The binder, an antibody Fv, covers a surface of helices and loops on an MGMT family protein from a Bryobacteraceae bacterium. Every structure and every effect on binding described here is computed, not measured.

Target sequence: MKLEEFRAIVRCIERGQVMTYAQVAAAAGYPTGARQVVWSLKACPPDVPWHRVVGKGLEVRLSGLPGLEQITRLELEGWRVRGRKLVRLEEESQSQLKAPRTTRRKNAAKTW

Starting design: VH: QVQLLESGAELARPGASVKLSCKASGYTFTGYITQWVRQRPGQGLEWIGAILPRRGITRYSQKFKGKATLTADTSSSTASMQLSSLASEDSAVYYCARGNIIIDYWGQGTSVTVSS VL: DIQMTQSPSSLSASLGGKVTITCKANQDIDENVAWYQHKPGKGPRLLIYYAFPLYSGISSRFSGSGSGRDYSFSISNLEPEDAATYYCLQEDDDSVTFGGGTKLEIK

Computed backbone of the complex, before any changes:
């Protein structure tokens, strides 16, 4: 189990940046380990910025109260979140020419 | 050292209310979810509800809607649960706990005894 | 609503032995199950989360397995300190559900 190796990668994510679960797994040398990245973050030490890890397509995959806390932390770091998808201010200006999409939460918990 | 210091034992009469407190230390209180769980004598654990202290957002078990009210005071790092309209079946040990995503630390429990 | 059926309700076993406790959900819970140890006078202690990984500082004598609706928890090489009540727990978006618990006695 390589949980501390995933956590080490996540500790390197700077404020205002994110990685996907798959990107963390690949960076640790375990490109099929995205689900184990989830394990490494669910009960990690406080110095691990778990909120900077998101799903494919820059989507917040955590649901319920943990998901709300993740969104809040990301917003404090300069991200804007539409529904559950992260958008930067520059990208938000461009994307306002499109209607935002609604994302169902049940399937988000199963795709890491 | 993560610590959750729960308030002392309570003795109450039927129909009264009590307020239990849980003071957090050793972690950033506003960054974690605080959970409440009870155990009645001779029974298993029952989830009551949870609060996200940063935003004051709550979730309740269906059984405890109307019975329990969760609040948080971020300036004192203290979560509180008010139990109203107490009945004998509310006699239990009440735990606070914390977790980011998974409950990982628990308090020692507060005994509440409801007697006539 | 998700329901967790834990069995057995009580169990007696010898030092050095192995025990297995099961939890069955009434629907697929996608490995969102945790296992806790609870001793009288103390708060519960997290052992295993997300079905498989050990929590920090937990002995590898504890293990978890399962998928879908069916999950198991085992303790190998039993020690006197393992006498406790064990609970499975499921967490979803808005609720937490405990199994009924298993009281383990070491003889």

Numbering is sequential along each chain. Binder residues are marked heavy or light, and unmarked residues belong to the target. At the start, the heavy chain covers Trp50 and much of the stretch from Leu62 to Arg73, the light chain covers Arg35, Trp39 and Ala43, and both meet Lys42. Each mutant is built from, and compared with, the best design so far.

## Mutant 1

What does heavy Ile101Met do in CDR-H3? It comes out ahead in the prediction and is carried forward. Methionine keeps isoleucine's contacts with Lys42, Trp50 and Leu62 and adds Leu41, so a longer, flexible side chain probably fills this largely hydrophobic site better. Elsewhere, light Asp30 pairs with Lys110 and light Asn32 hydrogen-bonds to Lys42.

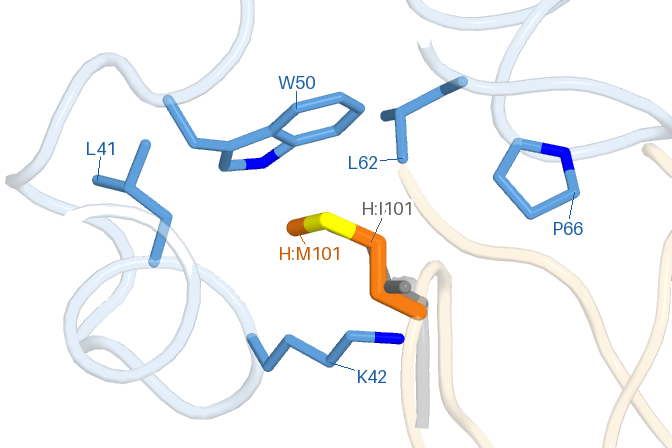
Heavy Ile101Met near Leu41, Lys42, Trp50 and Leu62, with the old side chain gray, the new one orange and target residues blue. Each close-up shows one of several predicted models, with close polar atoms joined by dashes; only those that persist from model to model count as bonds in the text.

## Mutant 2

How does light Phe52Gln fare in CDR-L2? It is predicted to be tolerated, without gain, and is not kept. Glutamine lies against Trp39 as phenylalanine did, suggesting that this contact needs no aromatic ring.

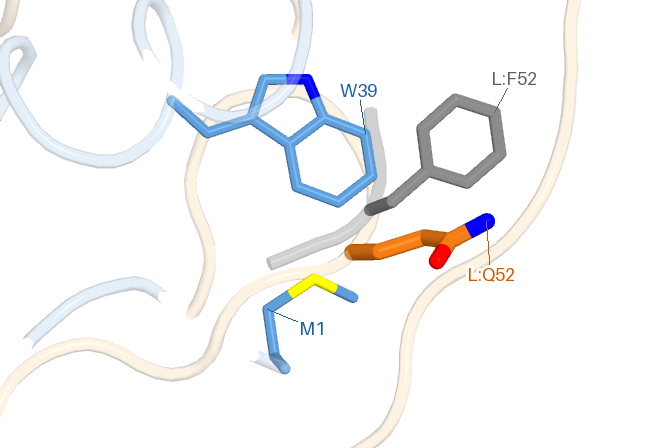
Light Phe52Gln beside Met1 and Trp39.

## Mutant 3

What follows from heavy Leu52Ile + heavy Arg59Gln + light Asp30Gln + light Pro53Arg? The set is predicted to be severely damaging. The original residues touched Leu68 and Glu69, Leu65, Arg35 and Lys110, and Trp39, respectively. The mutant cannot be placed reliably on the target, so no new contacts reveal the cause.

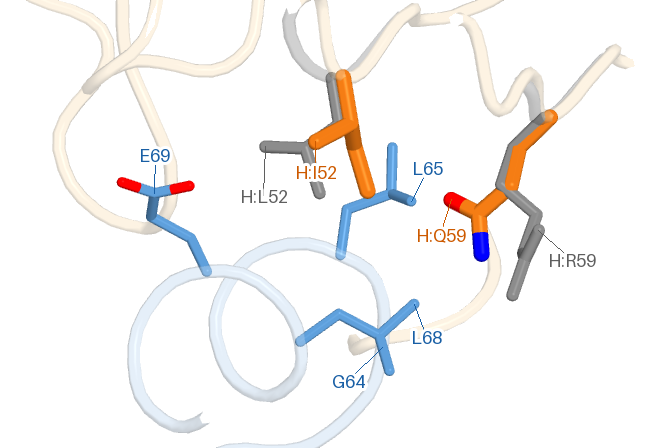
Heavy Leu52Ile + heavy Arg59Gln, laid onto the earlier pose, near Leu65, Leu68 and Glu69.

## Mutant 4

What about light Pro53Tyr in CDR-L2? It falls far behind in the prediction. Proline touched Trp39, and tyrosine also reaches Met1 and Leu3. However, light Tyr49 loses its packing and hydrogen bond with Trp39, although light Tyr50 gains a hydrogen bond there. The bulky ring, or the loss of proline's rigidity, may unsettle the loop.

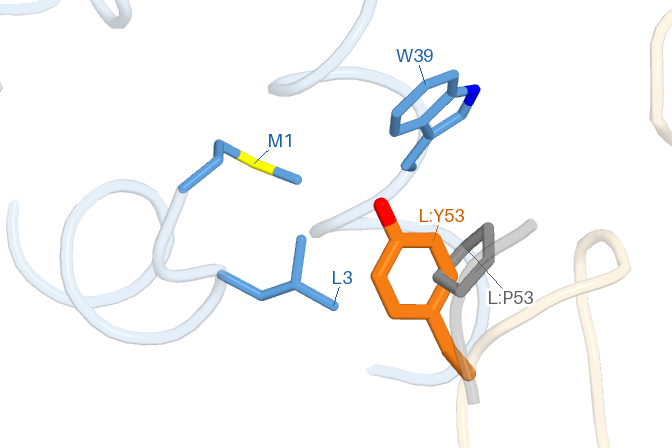
Light Pro53Tyr with Met1, Leu3 and Trp39.

## Mutant 5

What does light Asp93Gly do in CDR-L3? It is computed to be favorable and is kept. Aspartate's hydrogen bond to Ser63 gives way to a backbone-to-backbone bond with Leu65. Light Asp92 gains a backbone hydrogen bond with Ser63, and light Asp94 settles against Gly64. Glycine probably lets the loops approach closely, outweighing the loss of the Lys110 salt bridge and light Asn32's bond to Lys42.

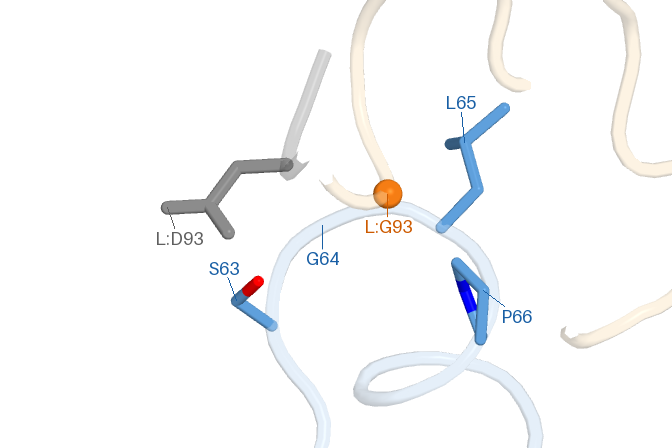
Light Asp93Gly beside Ser63, Gly64, Leu65 and Pro66.

## Mutant 6

How does heavy Leu52Phe + heavy Arg54Asn + heavy Asn100Glu + light Asp94Asn compare? It is computed to be highly unfavorable, with no dependable binding arrangement. The replaced residues supplied, in order, packing on Leu68 and Glu69, a salt bridge to Glu69, contact with Trp50 and a hydrogen bond to the Leu65 backbone. Any of these might matter.

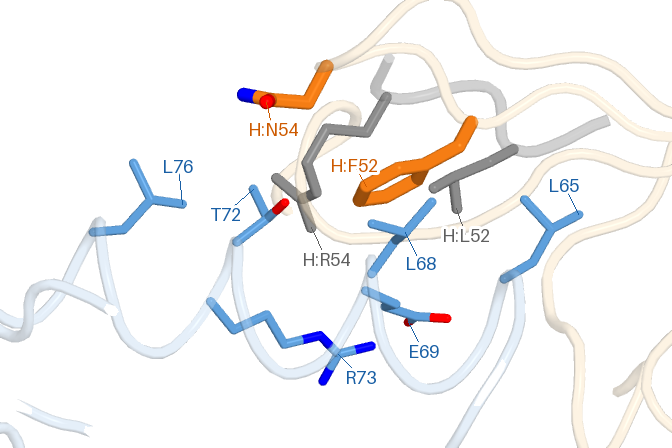
Heavy Leu52Phe + heavy Arg54Asn near Leu68, Glu69, Thr72 and Arg73.

## Mutant 7

What comes of heavy Gly31Asp + light Tyr49Leu + light Phe52Leu? The combination is predicted to be advantageous and is carried forward. In CDR-H1, heavy Asp31 keeps the backbone hydrogen bond to Arg73 and now packs against it, despite the like charge of nearby Glu69. Light Leu49, a framework residue, retains Trp39 and Lys42 but loses Ala43 and tyrosine's hydrogen bond. Light Leu52 extends from Trp39 to Met1 and Leu3, a patch that plausibly suits an aliphatic side chain. The credit cannot be divided.

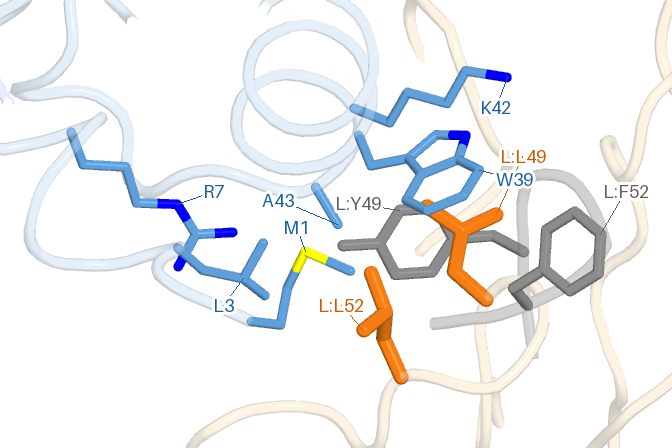
Light Tyr49Leu + light Phe52Leu with Met1, Leu3, Trp39 and Lys42.

## Mutant 8

What is the effect of heavy Ile33Met + heavy Arg54Val + heavy Ile102Leu + light Glu31Phe? The mutant comes out far behind in the prediction. Heavy Met33 preserves packing on Leu65 and Pro66, while heavy Leu102 keeps Lys42 but loses Ala43. Heavy Val54 and light Phe31 cannot form their predecessors' salt bridges to Glu69 and Arg35. Those losses are a likely, though unisolated, cause.

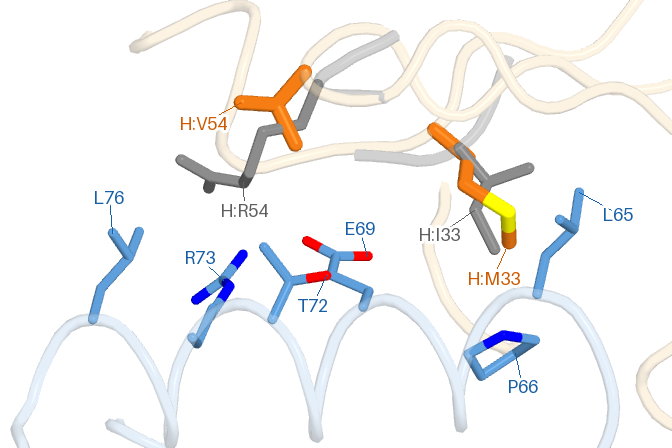
Heavy Arg54Val + heavy Ile33Met near Leu65, Pro66, Glu69 and Thr72.

## Mutant 9

What does heavy Leu52Phe do alone in CDR-H2? It is predicted to be strongly damaging. The ring keeps leucine's contacts with Leu68 and Glu69 and adds Thr72, which heavy Arg55 stops packing against. The contacts do not explain so large a loss, though the position may demand a particular shape. This substitution could by itself account for mutant 6.

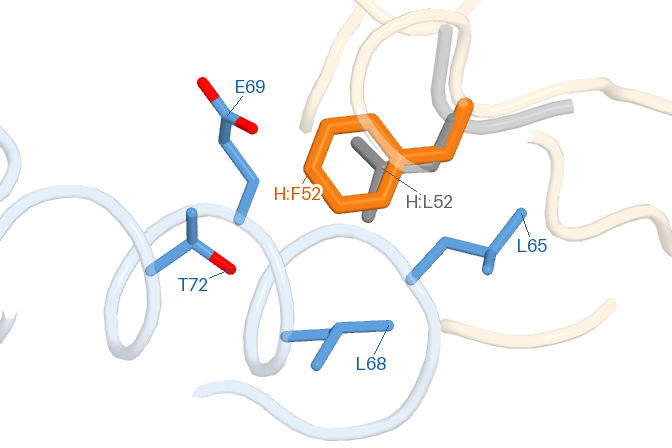
Heavy Leu52Phe with Leu68, Glu69 and Thr72.

## Mutant 10

How does heavy Met101Leu + heavy Ile102Val + light Glu31Asn fare? It is computed to be unfavorable. Heavy Leu101 retains methionine's partners and adds Leu41 and a backbone hydrogen bond to Lys42, while heavy Val102 keeps Ala43 but loses Lys42. Light Asn31 gives up both the Arg35 salt bridge and Trp39, and light Leu52 also leaves Trp39. As in mutant 8, losing the glutamate may contribute.

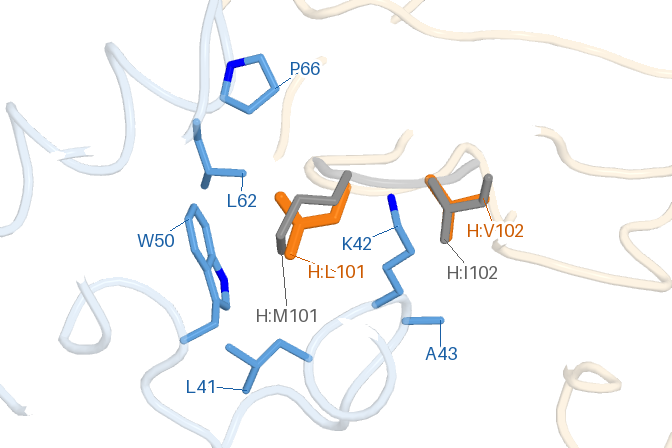
Heavy Met101Leu + heavy Ile102Val with Leu41, Lys42, Ala43 and Trp50.

## Mutant 11

What happens with heavy Leu52Tyr + light Leu52Ala + light Tyr55Asn + light Gly93Trp? The prediction puts it far behind. The binder shifts, and heavy Arg54 loses its salt bridge to Glu69. Heavy Tyr52 makes the same contacts as phenylalanine did, while light Ala52 and light Asn55 have no stable partners. Light Trp93 only grazes the target loop, losing glycine's bond to Leu65. Added bulk may be displacing the binder.

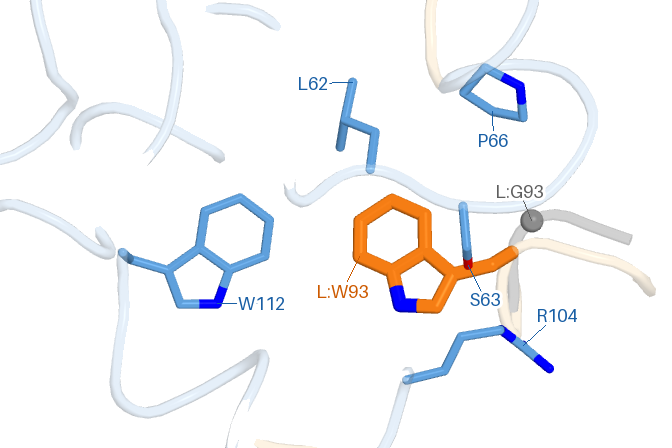
Light Gly93Trp near Leu62, Ser63 and Pro66.

## Mutant 12

Does light Leu49Ile change anything? It comes out about level in the prediction and is not adopted. Isoleucine keeps Lys42 but loses Trp39, while light Leu54 gains packing on Ala43. This framework position seems to have some latitude.

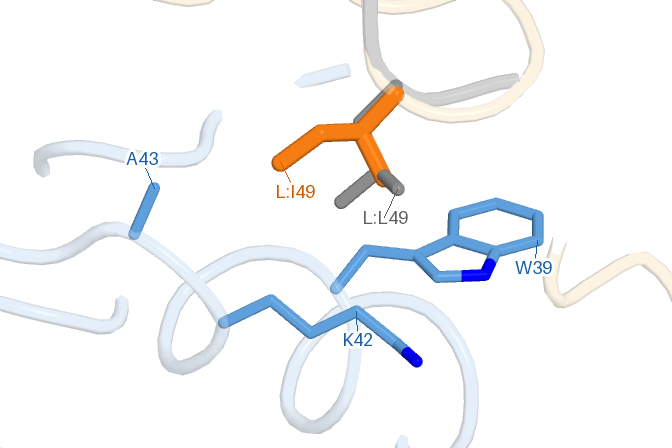
Light Leu49Ile with Trp39, Lys42 and Ala43.

## Mutant 13

What does light Asn32Asp do in CDR-L1? It is computed to be neutral, so asparagine stays. The hydrogen bond to Lys42 becomes a salt bridge, but the cost of stripping water from a charged group may cancel the added attraction.

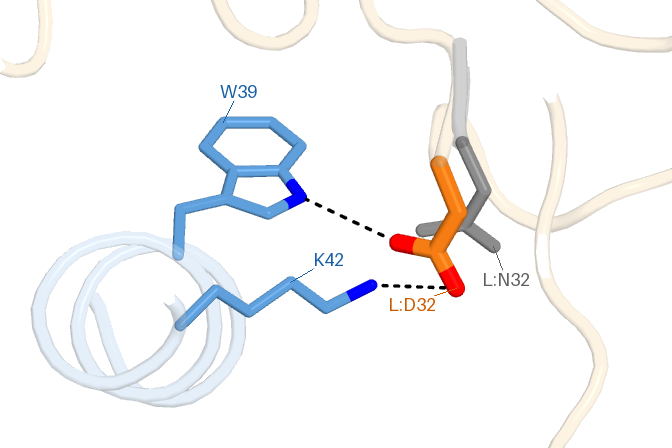
Light Asn32Asp beside Trp39 and Lys42.

## Mutant 14

How does heavy Leu52Lys + light Tyr50Leu + light Leu52Phe + light Leu54Asn turn out? It is predicted to be very damaging. The binder moves, and heavy Lys52 meets Leu76 instead of Leu68 and Glu69. None of the new light-chain residues holds the target, so their positions' packing on Trp39 disappears. Light Phe52 was present in the starting design, which makes it an unlikely sole cause.

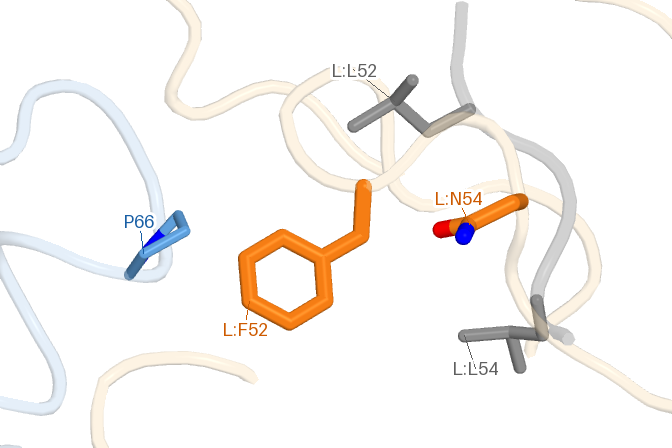
Light Leu52Phe + light Leu54Asn with Pro66, the old binder laid onto the new pose.

## Mutant 15

What results from heavy Leu52Val + light Asp30Leu + light Tyr55Ser + light Gly93Leu? The computed effect is strongly unfavorable. Heavy Val52 touches Leu65 instead of Leu68 and Glu69, light Leu30 loses the bonds to Arg35, and light Ser55 loses a faint contact with Ala43. Light Leu93 packs on Ser63, but CDR-L3's backbone hydrogen bonds to Ser63 and Leu65 vanish. This again suggests, without isolating it, that the loops need room to meet.

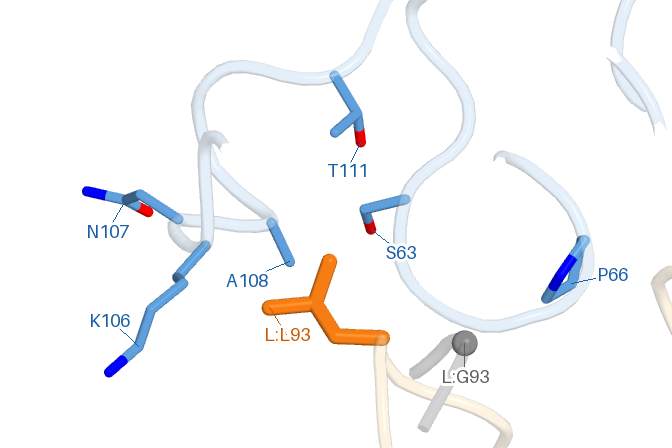
Light Gly93Leu near Ser63 and Pro66.

## Mutant 16

What about heavy Arg55Asn in CDR-H2? It is predicted to be tolerated, with no gain, and arginine remains. Arginine packed against and hydrogen-bonded to Thr72, which asparagine only brushes, so that interaction appears to contribute little.

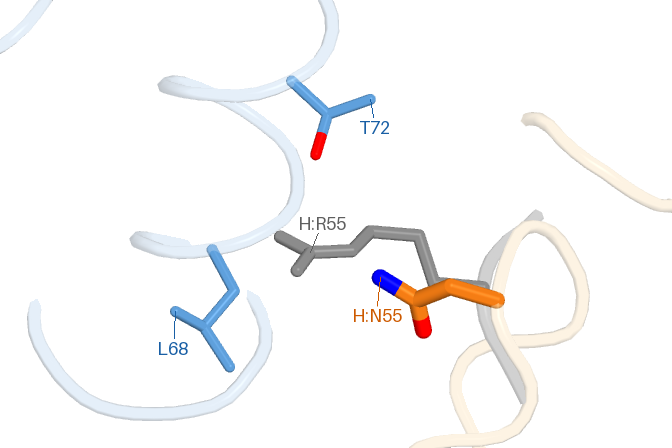
Heavy Arg55Asn near Leu68 and Thr72.

## Mutant 17

How does light Asp30Gly + light Leu49Val + light Tyr50Phe compare? The prediction shows little change, and the set is not kept. Light Gly30 loses the salt bridge to Arg35 but keeps the backbone hydrogen bond. Light Val49 scarcely reaches Trp39 and Lys42, while light Phe50 still packs on Trp39. The aspartate's charge and the tyrosine's hydroxyl seem dispensable here.

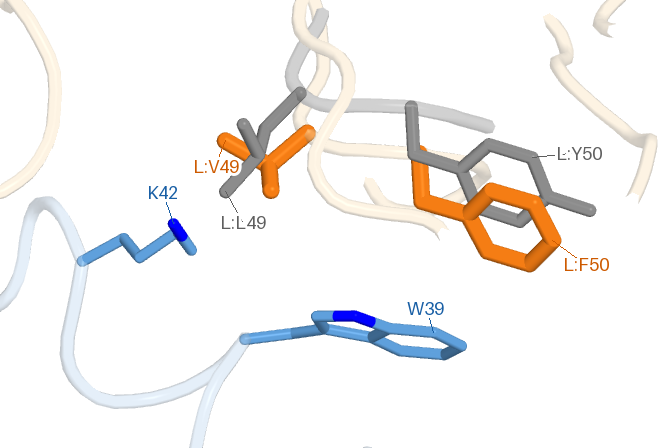
Light Leu49Val + light Tyr50Phe with Trp39 and Lys42.

## Mutant 18

What does heavy Tyr32Val + heavy Pro53Thr + heavy Met101Phe + heavy Ile102Val do? It comes out ahead in the prediction and is kept. Heavy Val32 packs on Pro46, which tyrosine only grazed, and heavy Thr53, like proline, has no stable target contact. Heavy Phe101 adds Pro66 to Lys42, Trp50 and Leu62, while heavy Val102 largely withdraws from Lys42 and Ala43. Salt bridges form from heavy Asp31 to Arg73 and from light Glu91 to Lys42, though heavy Leu52 loses Leu68. Fuller hydrophobic packing may help, but no substitution is isolated.

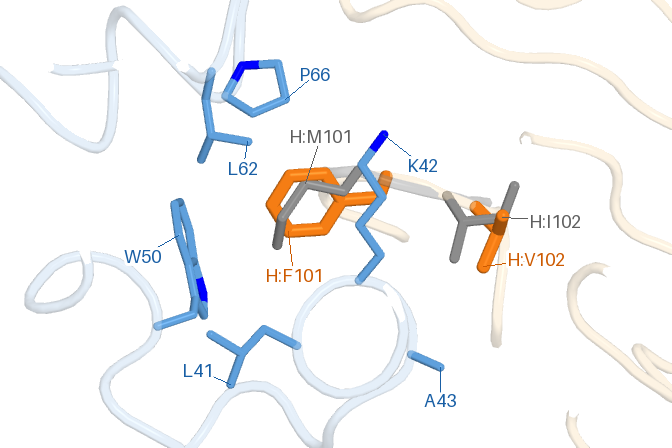
Heavy Met101Phe + heavy Ile102Val with Lys42, Trp50, Leu62 and Pro66.

## What the target asks of a binder

Mutant 18, which also carries the substitutions of mutants 1, 5 and 7, is the best design overall. It comes out far ahead of the start in the prediction, with a confidently modelled interface.

Final design: VH: QVQLLESGAELARPGASVKLSCKASGYTFTDVITQWVRQRPGQGLEWIGAILTRRGITRYSQKFKGKATLTADTSSSTASMQLSSLASEDSAVYYCARGNFVIDYWGQGTSVTVSS VL: DIQMTQSPSSLSASLGGKVTITCKANQDIDENVAWYQHKPGKGPRLLILYALPLYSGISSRFSGSGSGRDYSFSISNLEPEDAATYYCLQEDGDSVTFGGGTKLEIK

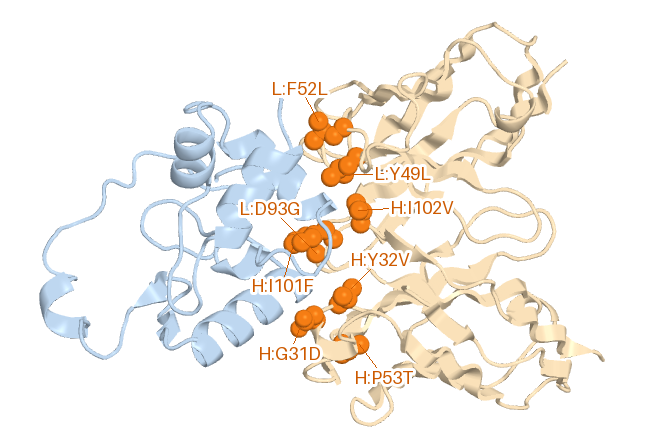
The final complex, with the target pale blue, the binder pale orange and side chains that differ from the start as orange spheres.

The predictions favor a large hydrophobic side chain at heavy 101, against Lys42, Trp50 and Leu62: methionine helps alone, and phenylalanine belongs to the best combination. They favor glycine at light 93, where backbone meets backbone at Leu65, and leucine at heavy 52, beside Glu69. Every mutant replacing that leucine falls far behind, although only phenylalanine is tested alone.

Around Trp39, the favored arrangement has an aromatic ring at light 50, leucine at light 52 and proline at light 53, with some freedom at light 49 and light 52. Heavy Ile33 and heavy Ile57 cover Leu65. On evidence from combined substitutions, the charges worth keeping are heavy Arg54 opposite Glu69, light Glu31 opposite Arg35 and heavy Asp31 opposite Arg73. Charge appears to matter less at light 30, light 32 and heavy 55.

The predictions argue against aromatic rings at heavy 52, tyrosine at light 53 and probably bulky side chains at light 93. Touching more of this target is no guarantee of stronger predicted binding.